# Nanobody variants against a putative HNH endonuclease

The target was a putative HNH endonuclease.

Target sequence: MPKQLLPHLEEIQRRYTYDPETGALCWRINQRRAKAGSPAGSVYSNGYLMVYVAGQPTLAHRVAWVLVTGEEPPDVIDHADRNPLNNAWTNLRASSMRLNQGNRTPTRGRKLPMGVREQGNKYAARMTQRGASIHLGTFGTIPEAEAAYRKAKAEYFC

Starting nanobody, numbered sequentially along the chain: EVQLVESGGGVVQPGGSLRLSCAASGFTSSRPTMYWYRQAAGIERELIASIDGVGDTKYVDSVKGRFTISRDNSENTMYLQMNSLRAEDTGLYYCARYKPRYRPSPGDFFYWGQGTLVTVSS

A model of the two together, with the target as the first chain:
Amino acid sequence: MPKQLLPHLEEIQRRYTYDPETGALCWRINQRRAKAGSPAGSVYSNGYLMVYVAGQPTLAHRVAWVLVTGEEPPDVIDHADRNPLNNAWTNLRASSMRLNQGNRTPTRGRKLPMGVREQGNKYAARMTQRGASIHLGTFGTIPEAEAAYRKAKAEYFC
Amino acid sequence: EVQLVESGGGVVQPGGSLRLSCAASGFTSSRPTMYWYRQAAGIERELIASIDGVGDTKYVDSVKGRFTISRDNSENTMYLQMNSLRAEDTGLYYCARYKPRYRPSPGDFFYWGQGTLVTVSS
């Protein structure tokens, strides 16, 4: 997707409308196989709604931000209810890249919960925050390690 | 810093007209969606009209055909032309635009002006 959206503002305004109350992103004008007023975009495999800007797939909530504020969106916009299809303005929030990186932990191909790994006969809980790995503790059971991870994640993302 | 300043309010008789202005400053040179709200005594603030970046407008039913929202992007100013005014149009009129939201920012979703008072009385 384009690194900046404001250079494409006239294209965005020509093609799309956004309703902040509902989160709906719609075609402003008739397209080849879509009429004005109908929903724009497609849901990609990552679960996000995508529209085209400058011939490139672009996150619909970033286009919504530009349409309603007239300002370049921050690096990361999160969905407060964690539903990536709910683009109502009350649900969109700017967040730092470091906070969003903390939502991603490596998958190991074992049935361990997110943020938990084996460490000898115990389980370590870890979280990534602002590019730094944070050790949350070492625990005797998987549920204890998972609880520590969930507590830390909730404090940073909610 | 972002500022919205309303003007043009006053006292007018039923059936009269007023034109409100909203001067915006402290914004980047762009065309955000702009709104007019009003608040009568004892009632919550209500949306009455909006205009988007290409000039498309929306109105609530109670003002359709009587009020016209417009904007002049070269002067960074929005207007509300109010015709055929009624007693129930009395209230404090605000212009607004959405502001960026940051975590953890539970507050108001809008930049607001201070309001301009419209009084429709016989």
């Amino acid at each position: 997707m384009p690194k900046q959206l404001l250079p494409h503002l006239e294209e965005i305004q020509r093609r799309y409308t956004y309703d902040p109350e509902t989160g709906a992103l719609c075609w402003r004008i008739n397209q080849r196989r879509a009429k004005a007023g109908s929903p724009a975009g497609s849901v990609y495999s990552n679960g996000y709604l995508m529209v085209y800007v400058a011939g490139q797939p672009t996150l619909a909530h970033r286009v919504a931000w530009v349409l309603v504020t007239g300002e370049e969106p921050p690096d990361v916009i999160d969905h407060a209810d964690r539903n990536p299809l709910n683009n109502a303005w009350t649900n969109l929030r700017a967040s730092s890249m470091r906070l969003n990186q903390g939502n991603r932990t490596p998958t190991r191909g074992r049935k361990l919960p997110m943020g938990v790994r084996e460490q000898g006969n115990k389980y370590a809980a870890r979280m990534t925050q602002r590019g730094a790995s944070i050790h949350l503790g070492t625990f005797g059971t998987i549920p204890e390690a998972e609880a520590a991870y969930r507590k830390a994640k909730a404090e940073y993302f909610c | 810093e972002v500022q919205l300043v309303e003007s043009g309010g006053g006292v007018v008789q039923p059936g009269g007209s007023l034109r409100l202005s909203c001067a915006a400053s402290g914004f980047t040179s762009s065309r955000p969606t702009m709104y007019w709200y009003r608040q009568a005594a004892g009632i919550e603030r209500e949306l009455i009209a909006s205009i988007d970046g290409v000039g498309d407008t929306k109105y609530v039913d109670s003002v359709k055909g009587r009020f016209t929202i417009s904007r002049d992007n070269s002067e960074n100013t929005m207007y509300l032309q109010m015709n055929s005014l009624r007693a129930e149009d009395t209230g404090l009129y605000y212009c607004a635009r959405y502001k960026p939201r940051y975590r953890p920012s539970p507050g108001d979703f809008f930049y607001w002006g201070q309001g301009t008072l419209v009084t429709v009385s016989s």

All complexes were modeled, and the binding outcomes drawn from them were predictions, not measurements.

## G53->L

Changing G53->L in the binder's CDR2 caused a large predicted loss relative to the starting design, which remained the template. Glycine had only grazed target Q13, whereas leucine lay against Q13 and L67. The binder shifted, losing the hydrogen bond from its R31 to target Q13 and the contacts of its P32 and R97 with target T69. There was probably too little room here for leucine.

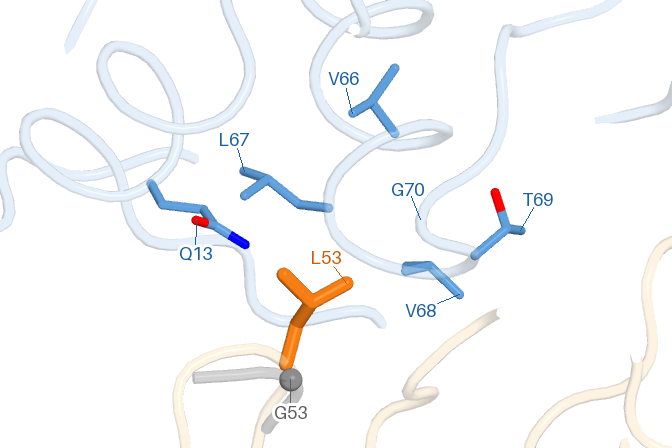
G53->L near target Q13 and L67, with the old binder overlaid on the new pose, the old side chain in gray, the new one in orange and target residues in blue. In every panel, a dashed line is a polar contact in that particular model; the text goes by what most predictions agree on, which may be fewer bonds.

## P32->Y and Y98->V

Together, P32->Y in CDR1 and Y98->V in CDR3 left predicted binding essentially unchanged, and the template was kept. Y32 preserved the contact with target T69 and added a hydrogen bond to E71. The smaller V98 still met target V68 and W89 but no longer reached P20.

In the shifted pose, binder R31 exchanged its hydrogen bond to target Q13 for one to the G70 backbone, and binder Y35 and Y37 reached target P20 and E21, respectively. Binder R97 lost its bonds to target T69 and E71. These exchanges may have roughly canceled.

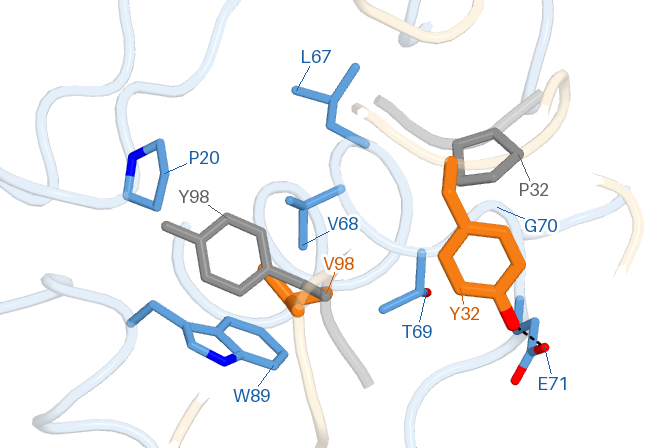
P32->Y and Y98->V with target P20, V68, T69, E71 and W89.

## V54->D and Y102->W

The design combining V54->D in CDR2 with Y102->W in CDR3 showed a large predicted loss and was dropped. In the template, V54 rested against target Q13 and R28, and Y102 against target A94. The variant could not be placed reliably on the target, so its contacts offered no explanation. Another acid beside binder D52 and D56, or the larger ring at 102, could have been responsible.

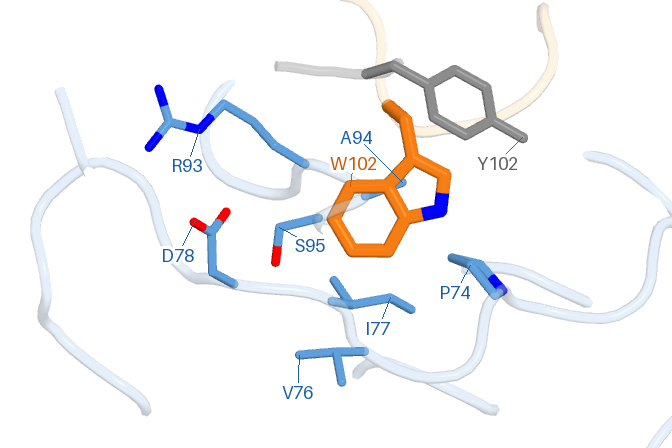
Y102->W near target D78, R93 and A94, with the variant overlaid on the template's pose.

## D52->E

A predicted loss followed D52->E in CDR2, so aspartate was retained. Both acids formed a salt bridge with target R28, but with glutamate the binder moved and its R31 lost the hydrogen bond to target Q13. The extra methylene group apparently preserved the charge pair at some cost to the surrounding fit.

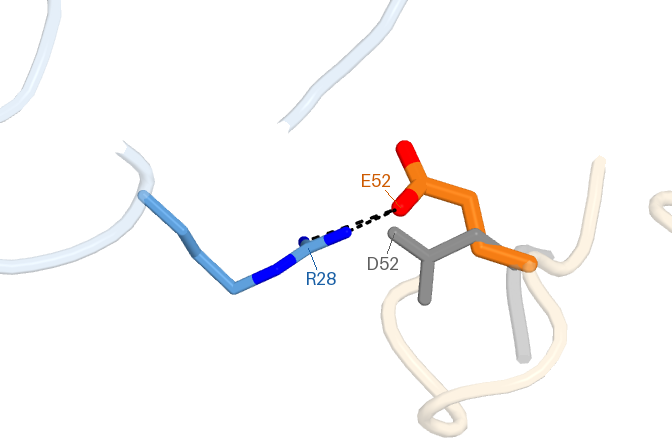
D52->E beside target R28.

## R31->Y

In CDR1, R31->Y produced a predicted gain, and this design became the template. Arginine had hydrogen-bonded to target Q13, while tyrosine settled against target L9, a nonpolar helix residue suited to an aromatic ring.

The pose also adjusted. Binder T28 gained a hydrogen bond to target E71, and binder P32 and P100 met target V68 and T69, respectively. The added contacts seemed to outweigh both the lost Q13 bond and a broken salt bridge between binder R97 and target E71.

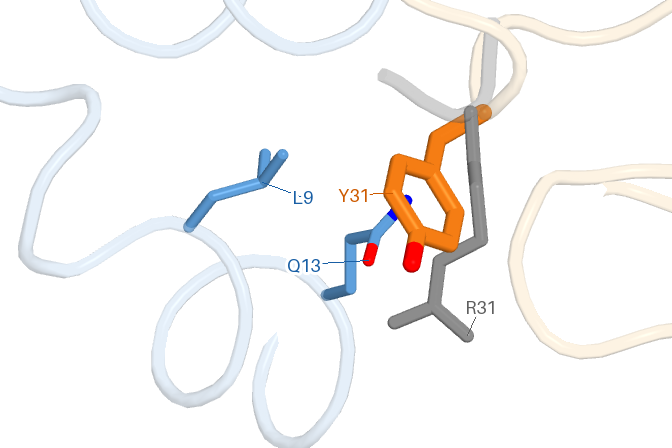
R31->Y with target L9 and Q13.

## R103->G

The CDR3 change R103->G gave a predicted gain and was carried forward with Y31. Arginine had formed a salt bridge with target D78, but it also pressed against the similarly charged target R93. Glycine gave up these side-chain contacts and kept the main-chain hydrogen bond with target A94.

Relief of repulsion or greater loop freedom might have explained the gain. The contacts did not settle this, because binder R101 now came close to target R93 itself and lost packing against W89 and T90 and a hydrogen bond to the L92 backbone.

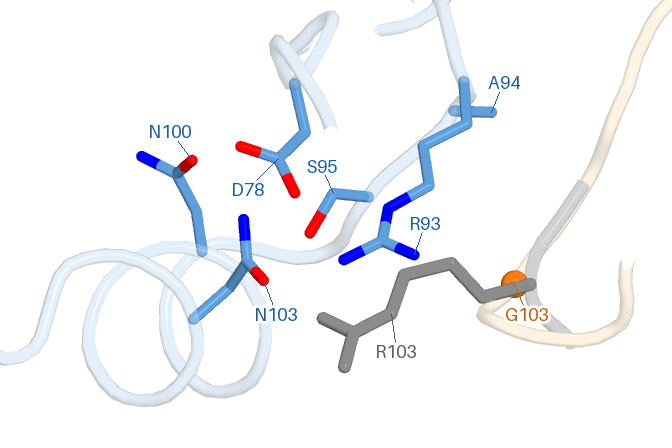
R103->G with target D78, R93 and A94.

## G53->S

G53->S brought a large predicted loss, and the template kept its glycine. Serine turned a marginal contact with target Q13 into a hydrogen bond, but binder Y31 came away from target L9 and G70, and binder P32 from target V68. Both a small polar side chain and the larger, nonpolar leucine had thus disturbed CDR1 contacts. Position 53 probably needed glycine's size or its backbone flexibility.

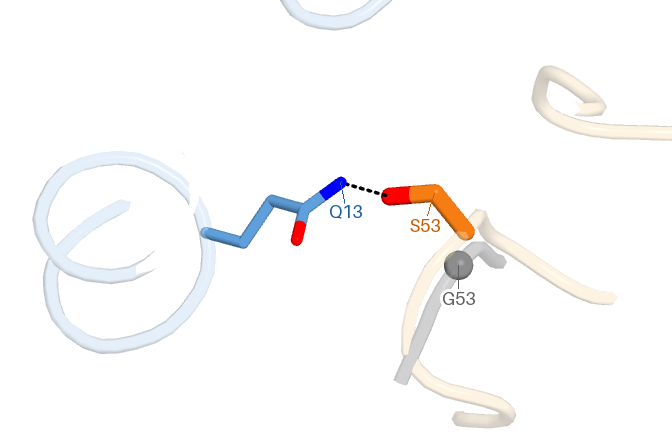
G53->S beside target Q13.

## K99->I

With K99->I in CDR3, the predicted loss was large and the design was set aside. K99 had used its backbone to hydrogen-bond to target W89, which isoleucine scarcely reached. Although binder R101 gained contact with W89 as the pose moved, binder Y31, P32 and P100 lost their respective contacts with target G70, V68 and T69. The substitution may have altered the loop shape that presented the backbone to the target.

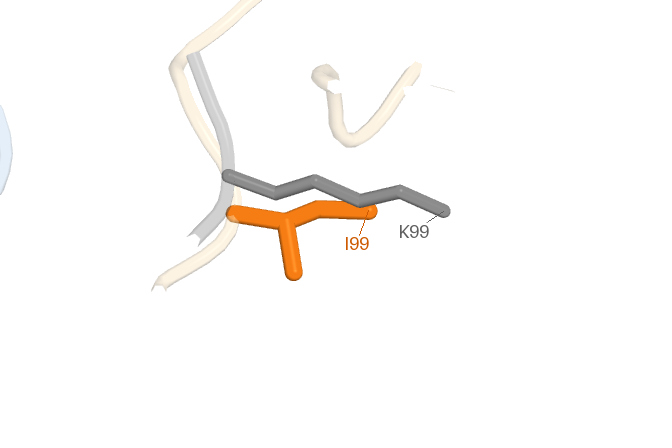
K99->I, with no target residue near enough to be drawn.

## S29->N and K99->F

Pairing S29->N in CDR1 with K99->F in CDR3 resulted in a large predicted loss, and neither change was kept. N29 lay against target G70 as serine had. F99 lost the backbone hydrogen bond to target W89 and only brushed that residue. The binder shifted, separating its Y31 and P32 from target G70 and V68 and breaking the bond from its R101 to the target T90 backbone. The resemblance to K99->I pointed to position 99, although a contribution from N29 could not be excluded.

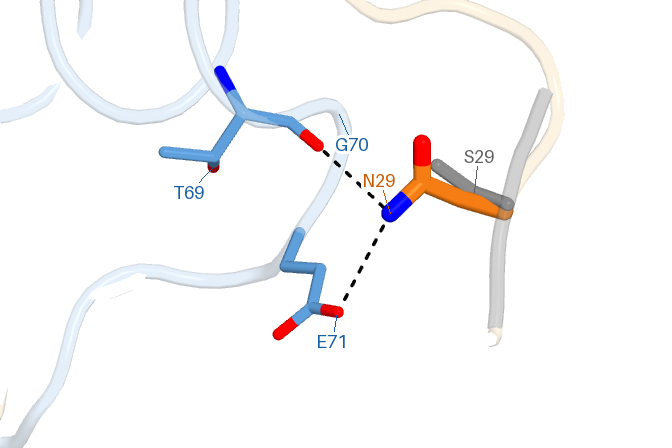
S29->N near target T69, G70 and E71, with the old binder overlaid on the new pose.

## V54->H and R97->H

V54->H in CDR2 and R97->H in CDR3 together gave a large predicted loss, leaving the template as it was. H54 added target R14 to valine's contacts with Q13 and R28. H97 lacked arginine's hydrogen bond to the target T69 backbone and only skimmed V68 and T69.

Binder S29 gained a hydrogen bond to the target G70 backbone in the altered pose, but binder Y31 and P32 again parted from target G70 and V68. The shorter reach at 97 was a plausible cause, though neither change was tested alone.

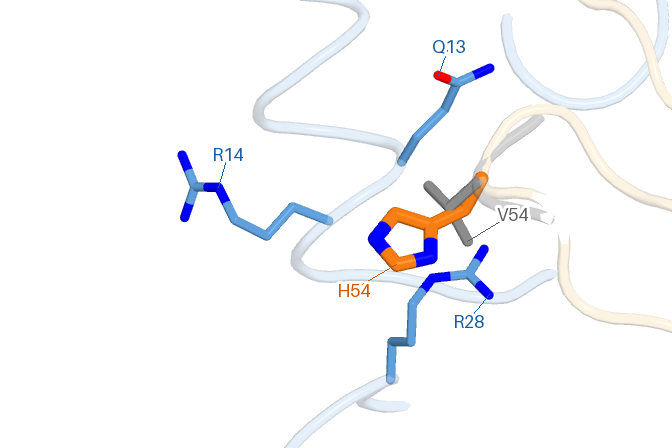
V54->H near target Q13, R14 and R28, with the old binder overlaid on the new pose.

## P32->A and V54->W

A predicted gain came from combining P32->A in CDR1 with V54->W in CDR2, and both entered the template. Tryptophan covered target E10 and R14 as well as Q13 and R28, long side chains whose aliphatic portions can support a broad ring. A32 kept the contact with target T69 but gave up V68.

Next to it, binder T33 formed hydrogen bonds to the backbone of target L67 and V68, and the backbone of binder Y31 bonded to target Q13. Binder T28 and R97 lost hydrogen bonds to target E71 and T69, respectively, and binder P100 left T69. The wider packing at 54, a CDR1 freed from proline's constraint, or both could have accounted for the gain.

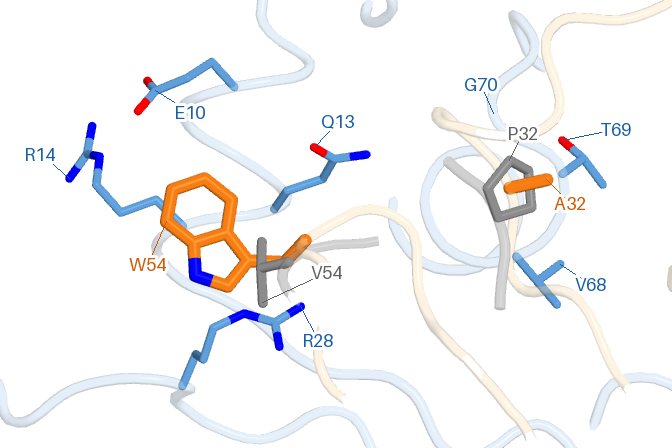
P32->A and V54->W with target E10, Q13, R14, R28, V68 and T69.

## R97->Y and P100->Y

The CDR3 changes R97->Y and P100->Y led to a predicted loss and were not adopted. Y97 stayed against target T69 and hydrogen-bonded to its backbone, but could not replace arginine's salt bridge with target E71. Y100 met target W65 as proline had. The pose shifted, and binder K99 lost its backbone bond to target W89. Either the missing charge or the removal of proline's rigidity may have mattered.

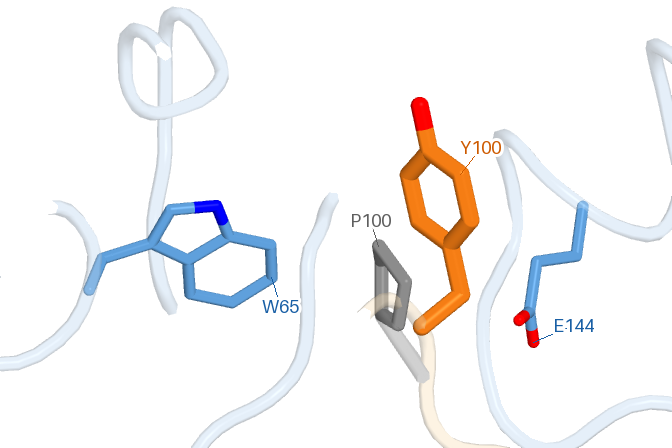
P100->Y near target W65 and E144, with the old binder overlaid on the new pose.

## W54->Y

Predicted binding held about level with W54->Y in CDR2, and tryptophan stayed in the template. Tyrosine retained target Q13, R14 and R28 but not E10. Elsewhere, the main-chain bond between binder G103 and target A94 disappeared. Neither missing contact seemed essential, and either large aromatic ring appeared to suit this patch.

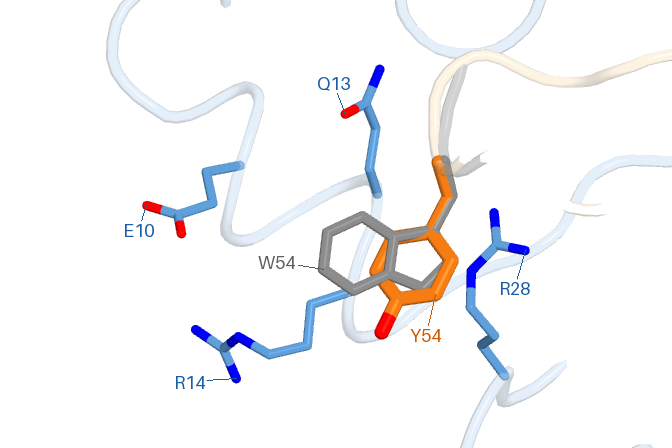
W54->Y with target E10, Q13, R14 and R28.

## F27->I and Y35->L

Making F27->I and Y35->L in CDR1 incurred a predicted loss, so both aromatic residues were retained. F27 and Y35 had lightly touched target E71 and P20, respectively, and their replacements made no consistent contact.

As the binder moved, its T28 and S29 engaged target E71 and G70. However, binder Y31 lost its contacts with target Q13 and G70, and binder T33 its bond to the target L67 backbone. One or both rings may have helped position CDR1 despite contributing little direct contact.

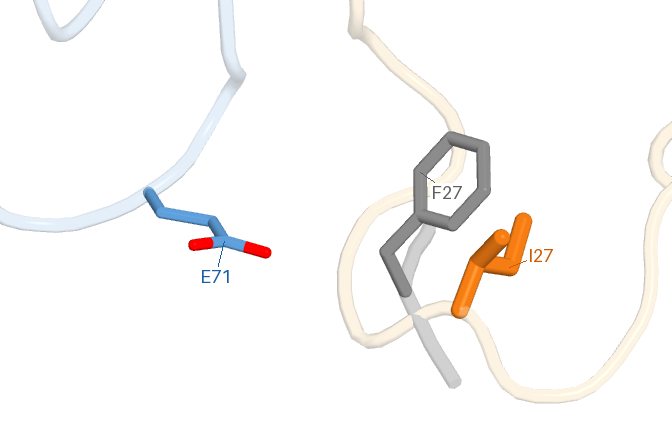
F27->I near target E71.

## G103->Q

G103->Q in CDR3 made no appreciable difference to predicted binding, and glycine was kept. Glutamine had no stable target contact, and the main-chain bond to target A94 was lost. In the shifted pose, binder R101 lost its hydrogen bond to the target T90 backbone but also moved away from the like-charged R93. That two neutral residues fared similarly suggested that removing arginine at 103 had mattered more than introducing glycine.

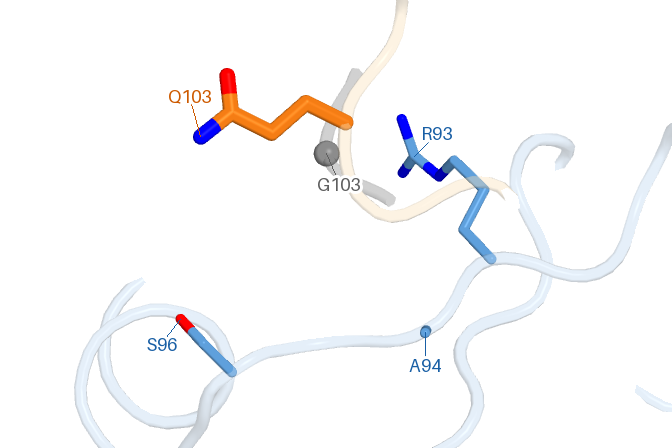
G103->Q with target R93, A94 and S96.

## Final design and target preferences

The best design carried R31->Y, P32->A, V54->W and R103->G. It showed a large predicted gain over the starting nanobody, and its interface was modeled with confidence.

Final sequence: EVQLVESGGGVVQPGGSLRLSCAASGFTSSYATMYWYRQAAGIERELIASIDGWGDTKYVDSVKGRFTISRDNSENTMYLQMNSLRAEDTGLYYCARYKPRYGPSPGDFFYWGQGTLVTVSS

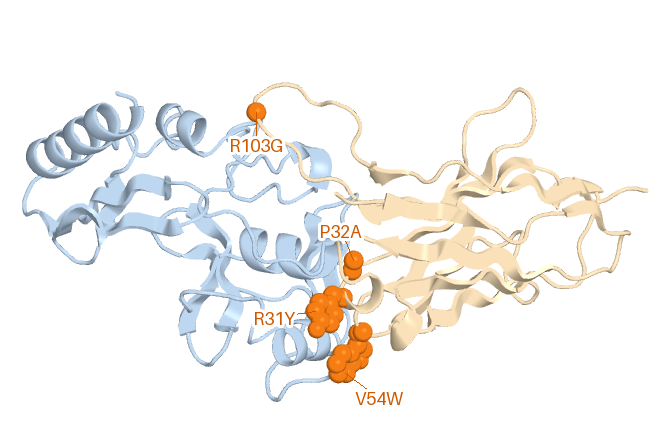
The whole final complex, with the target in pale blue, the binder in pale orange and the side chains that differ from the start as orange spheres.

The predictions favored aromatic binder residues along the target's L9–R14 helical stretch: tyrosine at 31, and tryptophan or tyrosine at 54, tested alongside alanine at 32. Binder D52 and D56 paired with target R28, and binder R97 with target E71. Backbone hydrogen bonds linked binder T33 to target L67 and V68, binder K99 to target W89, and binder R101 and G103 to target A94. Binder Y98, P100, Y102 and F109 supplied further packing, including against target W65, V68, W89 and A94.

The predictions also favored glycine at binder position 53, the shorter acid at 52 and a neutral residue at 103. They argued against bulky hydrophobic replacements for K99 and, less certainly because the changes were paired, against replacing R97 or P100, removing the rings at 27 and 35, or combining D54 with W102. A new local contact was generally not favored when it came at the expense of binder Y31's packing.